Mutating a minibinder against an Impact N-terminal domain-containing protein

The target is an Impact N-terminal domain-containing protein from Pseudomonadota, possibly a single domain of it.

Target sequence: MQILIETGFAEQTITKSRFIAMVVPCTSEREVGMALRAFAAKHPTAHHLAYAFRLKTEDGIVQRFSDAGEPSGTAGMPVLKLLEGRNLINACVGVIRYYGGINLGTGGLARAYGGTAKLALDATKVADYVEMKAVKLTIAYNQMDYVTKALSKCNGGILDKAFNENIDLIVSIPAADVADFVNRFSIKSY

Starting binder: RLRFPGLSDEEEEEIFEEMKEAFESGKPEEFFEEFDEEAEEQGLEEDDAFDRFYLDMFDAYFKQR

The two are predicted to dock like this:
């Protein structure tokens, strides 16, 4: 699975219609709604705003598309298929159209919406999805530097810390590295 | 087809007409700000059903355009 690490845009004109795509990292339906609202606000006279998103949740992938009043399967569906084909999650893609007075066929619409979304995605940086786990660690004060180094090496981090007789940490660690950390330290999982 | 638990059909229709009017006036952000404030007042800002209702209204607007 891959994720977006930045927002991206692309624009093209096809048969007098202007298409503008926005790709946005999103981790929740709330964030999707906010991204689509912001896009709509920048283009209040757009004739169509089609979209698709895929979100990774604990229960699986939540996905949705809208053809935005275009013929069924000609706008948001090609965009969703593009996201699925790239195994891209935690991403929202919106594509607006300013109608230019010449009808595109259903195949032409699908290629225009999908193609504009593809241009935006191709211009945007992606990364591998890394599932993170929160784990509790109880460490001695002289272990703090070692733990900090180990976290940095796996792109983990400290979520919380409390200085008591020992140091009680909550750390974020890639799921694949949790076993190694458990073997090095006495830790409790959340 | 708009559905939100706890709202009557009349209330949902009024919200949709307000959103439509905001889009037609070229200032949809004013509707979104009011809608977010109302949701916060009712404690709905973390409710997934609220976010889905929002997307349903969004879809309905652009489908009818």
């Amino acid at each position: 699975m891959q994720i977006l690490i930045e927002t991206g845009f692309a624009e093209q004109t096809i048969t007098k219609s202007r298409f503008i795509a926005m790709v946005v990292p999103c981790t929740s339906e709330r964030e999707v709604g906010m991204a689509l609202r912001a896009f709509a606000a920048k283009h209040p006279t757009a004739h169509h705003l089609a979209y698709a998103f895929r979100l990774k949740t604990e229960d699986g992938i939540v996905q949705r598309f809208s053809d935005a009043g275009e013929p069924s399967g000609t706008a948001g569906m090609p965009v969703l298929k593009l996201l699925e084909g790239r195994n891209l999650i935690n991403a929202c893609v919106g594509v607006i159209r300013y109608y230019g007075g010449i009808n595109l066929g259903t195949g032409g619409l699908a290629r225009a919406y999908g193609g504009t979304a593809k241009l935006a995605l191709d211009a945007t940086k992606v990364a591998d999805y890394v599932e993170m786990k929160a784990v509790k660690l109880t460490i001695a004060y002289n272990q703090m530097d070692y733990v900090t180094k180990a976290l940095s090496k796996c792109n983990g981090g400290i979520l919380d810390k409390a200085f008591n007789e020992n140091i009680d940490l909550i750390v974020s660690i890639p799921a694949a590295d949790v076993a190694d950390f458990v073997n090095r330290f006495s830790i409790k999982s959340y | 087809r708009l559905r939100f638990p706890g709202l009557s059909d009349e209330e949902e229709e009024e919200i949709f007409e307000e959103m439509k009017e905001a889009f037609e006036s070229g200032k949809p952000e004013e509707f979104f700000e009011e809608f977010d404030e109302e949701a916060e007042e009712q404690g709905l800002e973390e409710d997934d059903a609220f976010d889905r209702f929002y997307l349903d209204m969004f879809d309905a607007y652009f489908k009818q355009r």

All structures and binding effects here come from computation rather than measurement.

The first mutant carries D51Y in the binder's helix 3, where D51 rests against target E29 and R30 and forms a salt bridge with the arginine. It will presumably bind about as well as the parent, meaning the best design so far, and is not kept. Tyrosine touches both residues and hydrogen bonds to target R30, perhaps offsetting the lost salt bridge.

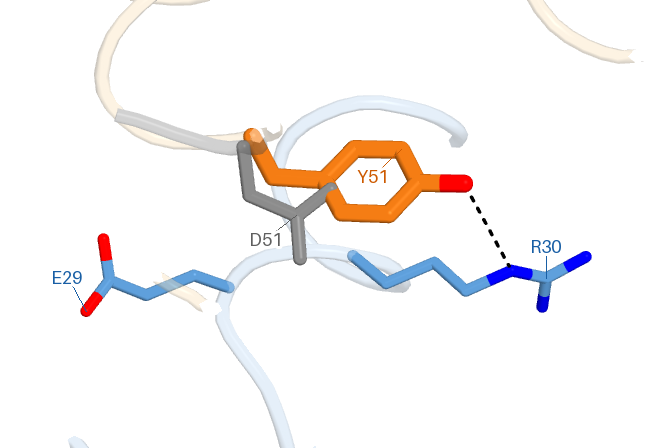
D51Y beside target E29 and R30, with the old side chain gray, the new one orange and target residues blue. Here and below, any dashes link polar atoms that lie close in one sampled model; the text goes by what most predictions agree on, which may be fewer bonds.

P28F and L55D change a helix 2 proline touching target A41 and a helix 3 leucine lying against target F53 and R64. The pair likely disfavors complex formation strongly. No reliable pose emerges, but a carboxylate would plausibly be costly to bury in the leucine's place.

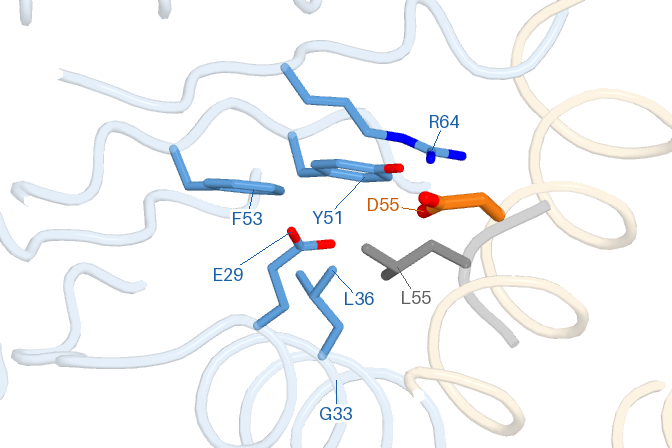
L55D laid onto the parent's pose, with target E29, G33, L36, Y51, F53 and R64.

P28Y replaces the same proline, while K63Y replaces a helix 3 lysine that grazes target A68 and G69. Prediction places this mutant below the parent. Y28 packs against target A41 and hydrogen bonds to its backbone, and Y63 meets target G69. These contacts do not explain the decline.

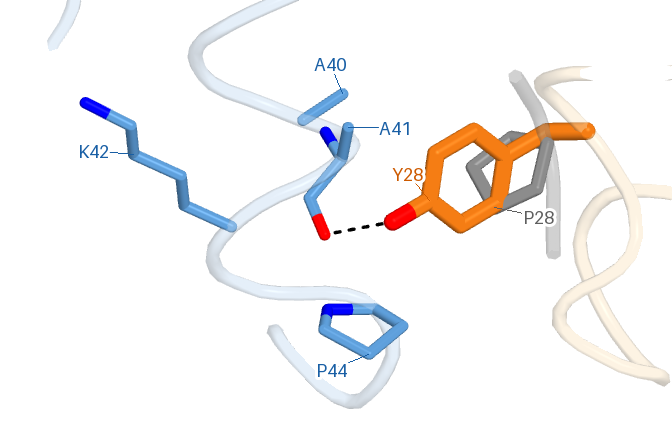
P28Y with target A40, A41, K42 and P44.

F50Y and L55T alter helix 3, where F50 brushes target R30 and L55 contacts target F53 and R64. The mutant is predicted to have lower affinity. Its pose is uncertain, but threonine is shorter and more polar than leucine and less suited to a helix.

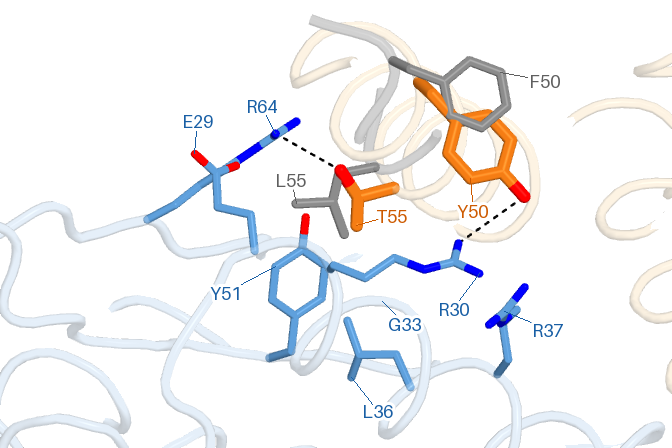
L55T and F50Y with target E29, R30, G33, L36, R37, Y51 and R64.

Next come D59S and R65I. D59, in helix 3, hydrogen bonds to target Y51 and pairs with target R64, while the loop residue R65 bonds to the backbone of target A46. Binding will presumably be much weaker than the parent's. The complex cannot be modelled reliably, and losing either set of polar interactions could be responsible.

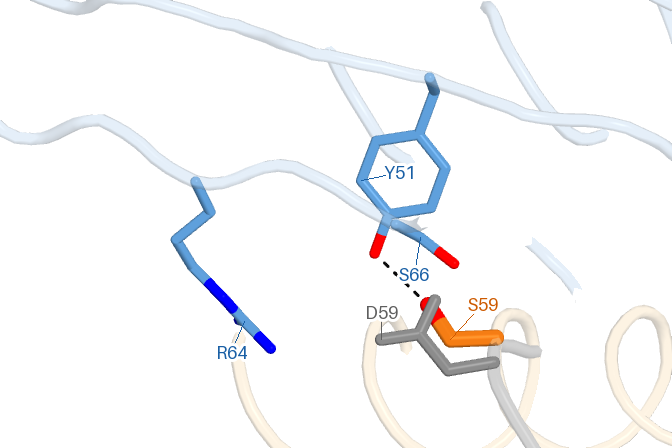
D59S with target Y51, R64 and S66.

Y54L and F62Y change two helix 3 aromatics: Y54 hardly reaches target R37, whereas F62 sits against target H48, L49 and A68. Together they likely favor complex formation, and this mutant becomes the parent. L54 packs against target R37 and Y62 keeps the ring's contacts, although binder F58 loses touch with target Y51. Leucine may fit better, but neither mutation can be credited alone.

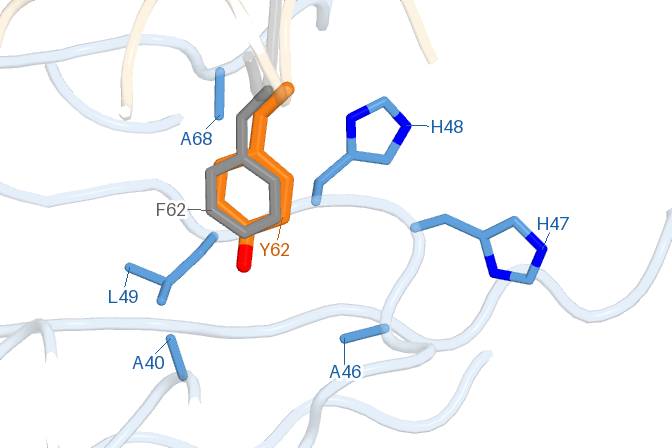
F62Y with target A40, A46, H47, H48, L49 and A68.

L55S and Y62S replace the leucine at target F53 and R64 and the tyrosine at target H48, L49 and A68. Modelling puts the mutant far below the parent and gives no dependable pose. Serines are probably too small and polar to cover these surfaces.

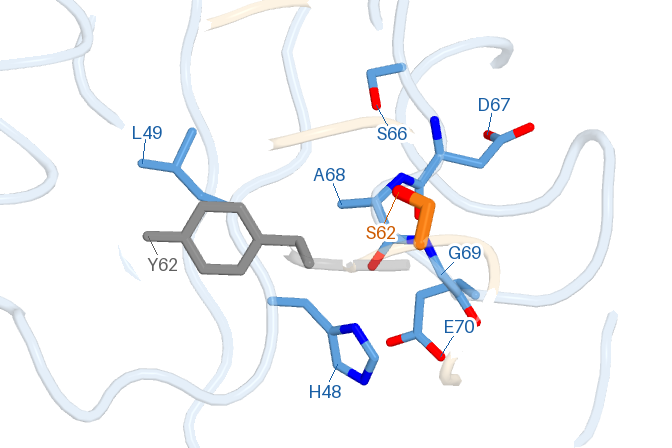
Y62S laid onto the parent's pose, with target H48, L49 and S66 through E70.

F23Y modifies a helix 1 ring resting on target A40, and L44D a loop residue just reaching target R30. The pair is computed to lower affinity. Y23 still meets target A40, but D44 has no steady partner, and binder E45 loses its backbone hydrogen bond to target R30. Another negative charge may unsettle this acidic loop.

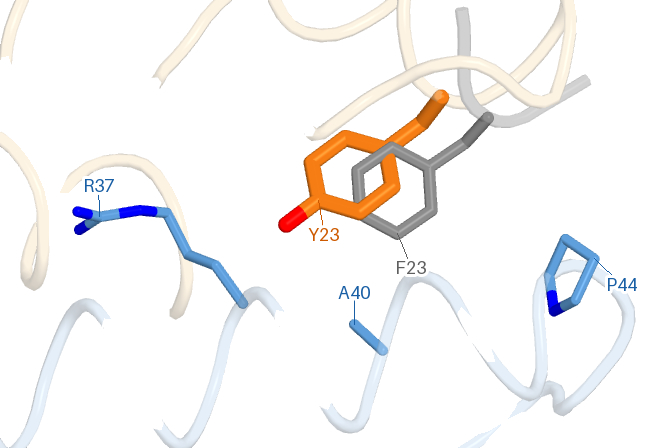
F23Y with target R37, A40 and P44.

K63T shortens a lysine that, in this parent, lies against target G69. Binding will presumably match the parent's, and the lysine stays. Threonine makes the same contact, suggesting that the positive charge contributes little.

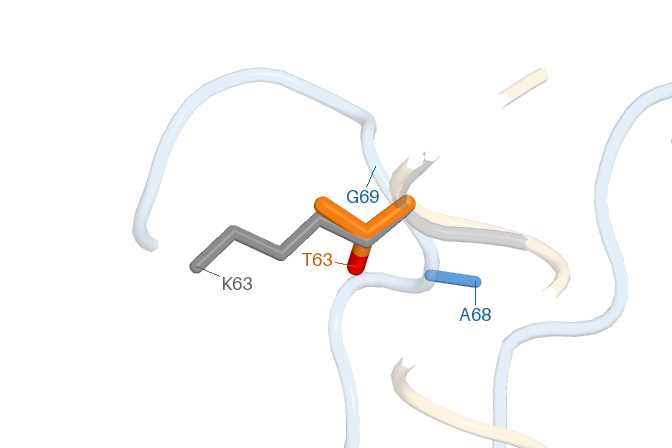
K63T with target A68 and G69.

F23E replaces the ring on target A40, and E29A trims a helix 2 glutamate that skims target A41. The combination likely disfavors complex formation by a wide margin. No trustworthy pose results. Glutamate at position 23 may suit the nonpolar alanine poorly or disturb the binder's own packing.

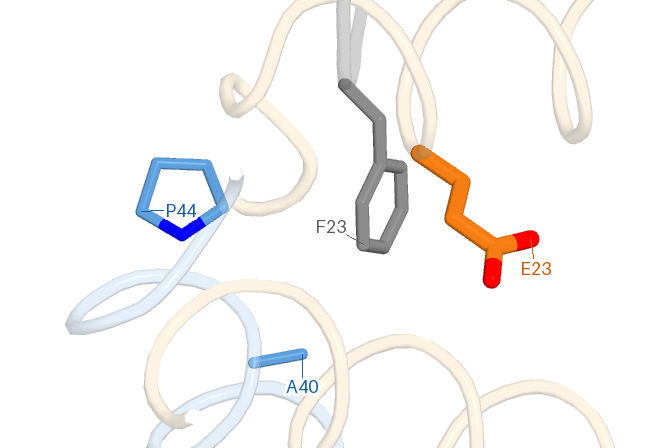
F23E laid onto the parent's pose, with target A40 and P44.

E29I and D36Y both lie in helix 2, where binder E29 grazes target A41 and D36 forms a salt bridge with target R37. Prediction places the mutant about level with the parent, which is retained. I29 packs against target A41 and Y36 hydrogen bonds to target R30, while the salt bridge and binder L54's contact with target R37 disappear. Gains and losses may cancel.

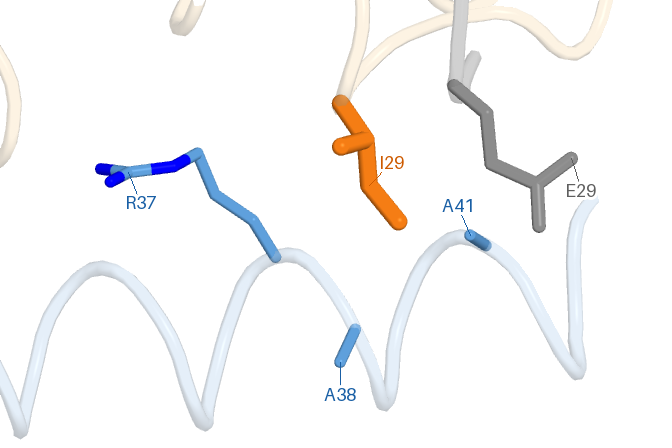
E29I with target R37, A38 and A41.

I15L changes a helix 1 residue with no lasting target contact. It is predicted to enhance affinity and joins the parent. L15 makes no steady contact either, so direct packing on the target cannot explain the gain. Leucine favors helices more than isoleucine does and may steady the fold.

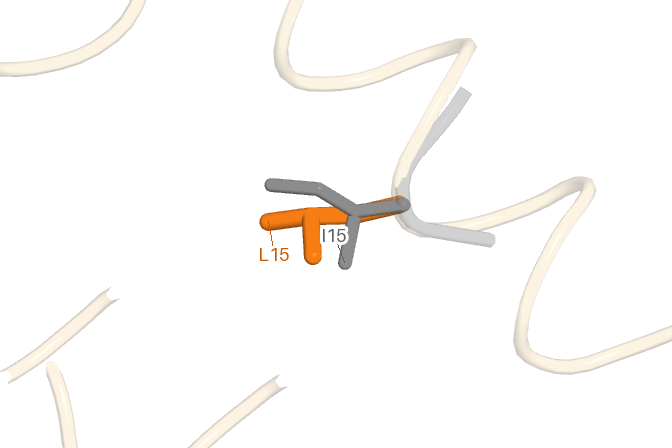
I15L, with no target residue near enough to draw.

E29Q neutralizes the glutamate near target A41, and Y62F removes the hydroxyl from the ring at target H48, L49 and A68. This mutant will presumably bind far more weakly than the parent. Both positions keep their contacts, but binder L55 loses its packing with target F53 and its backbone bond to target R64. Helix 3 may sit differently, though which mutation would cause that is unclear.

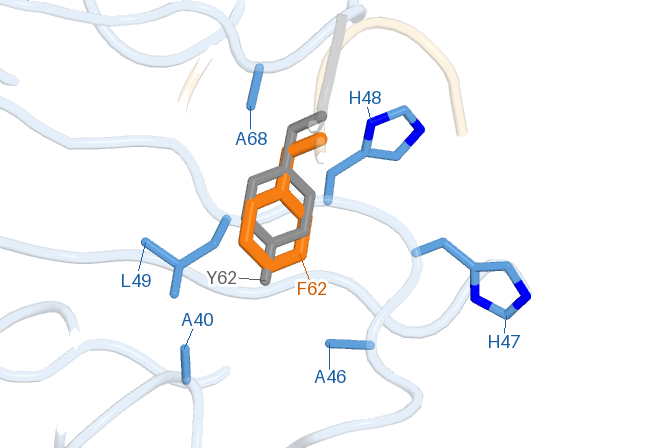
Y62F with target A40, A46, H47, H48, L49 and A68.

D51Y returns, now with M57L in the same helix. In this parent D51 lies against target R30 without a salt bridge, and M57 has no steady target partner. The pair likely favors complex formation and is carried forward. Binder Y51 stays on target R30, E46 gains a salt bridge to that arginine, D48 bonds to the backbone of target E29, and F23 regains target A40. Since D51Y alone was neutral earlier, the benefit may come from M57L, the combination or the changed parent.

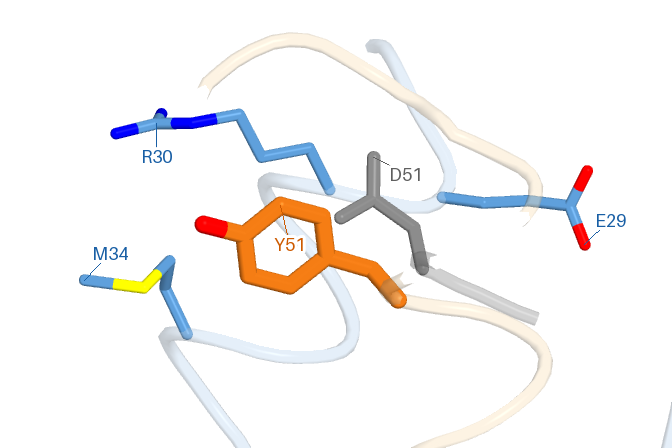
D51Y with target E29, R30 and M34.

L55Q and Y62S replace a leucine now touching target V32, Y51, F53 and R64 and a tyrosine touching target H47, H48, L49 and A68. The calculation ranks the mutant far below the parent, without settling on a pose. Glutamine is near leucine in size but polar, and serine lacks a ring, so both patches probably lose nonpolar packing.

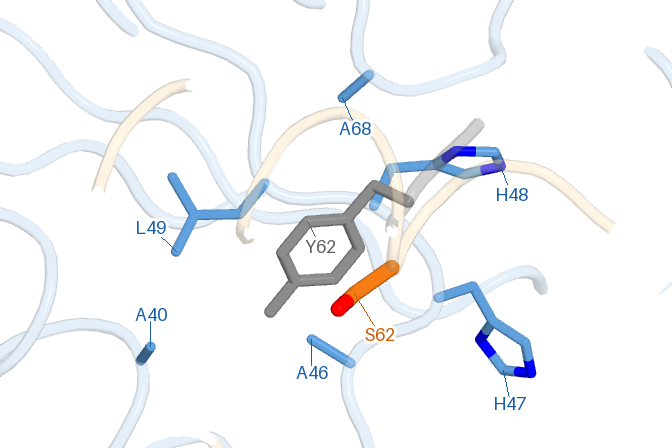
Y62S laid onto the parent's pose, with target A40, A46, H47, H48, L49 and A68.

K63A truncates a lysine that now only brushes target A68 and G69. It is predicted to roughly preserve affinity and is not adopted. Alanine makes the same faint contacts, again suggesting that the long side chain is dispensable.

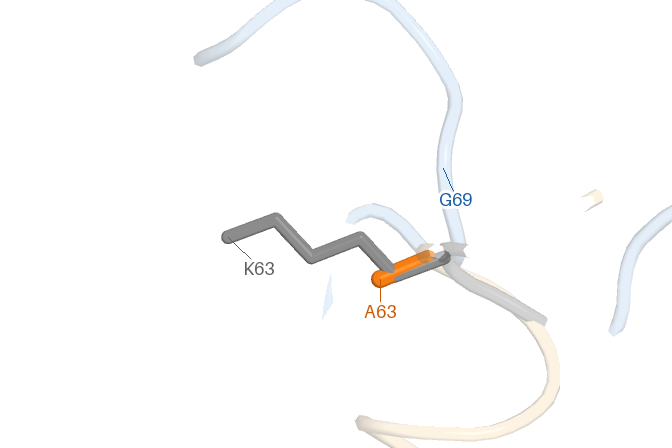
K63A with target G69.

D48E lengthens the helix 3 aspartate bonded to the backbone of target E29 and R30, while Y62S removes the ring at target H47, H48, L49 and A68. Much weaker binding is expected than for the parent. E48 keeps the backbone bonds, though close to the like charge of target E29. S62 retains only target A68, and the binder shifts. Losing the ring is a plausible cause, but charge repulsion may contribute.

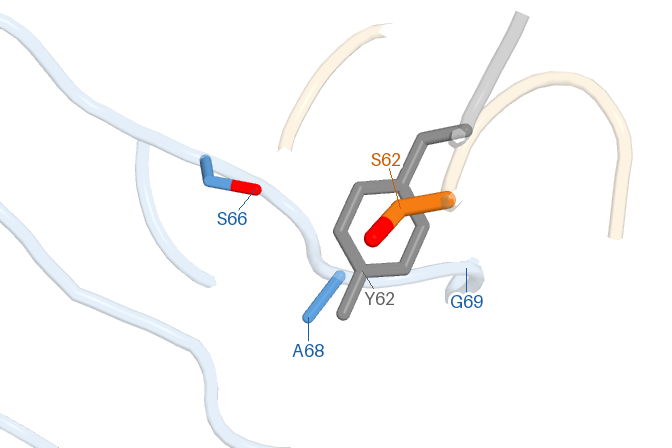
Y62S with the parent laid onto the new pose, beside target S66, A68 and G69.

The best design carries I15L, D51Y, Y54L, M57L and F62Y. It is predicted to bind far better than the start, with a confidently modelled interface.

Final binder: RLRFPGLSDEEEEELFEEMKEAFESGKPEEFFEEFDEEAEEQGLEEDDAFYRFLLDLFDAYYKQR

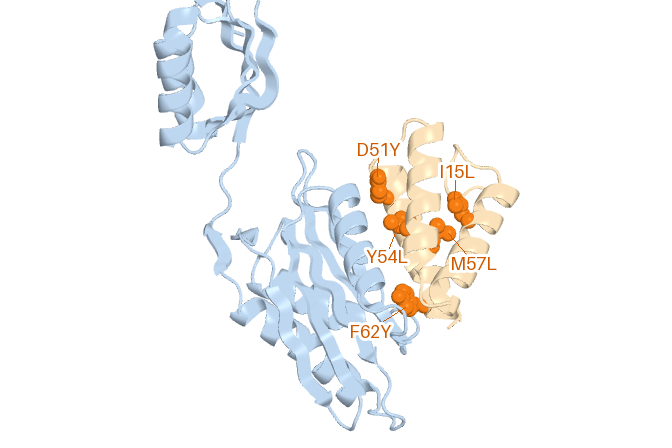
The final complex, with the target pale blue, the binder pale orange and side chains that differ from the start as orange spheres.

The predictions favor a binder that presents large nonpolar and aromatic side chains along helix 3: leucine at 55 against target V32, Y51, F53 and R64, phenylalanine at 58 against target L36, R37 and A40, and a ring at 62, tyrosine in the best design, against target H47, H48, L49 and A68. Binder F23, P28 and F32 extend this packing over target R37, A40, A41 and P44.

Around that center, the favored design matches the target's charges. Binder D56 and D59 pair with target R64, D36 with target R37, E46 with target R30, and R52 with target E29, while D48 bonds to the target backbone. Leucine is favored at 15, away from the interface, and position 63 tolerates smaller residues. The predictions argue against polar residues at 55, serine at 59 or 62, aromatics at 28 and glutamate at 23, although each was tested only alongside a second mutation.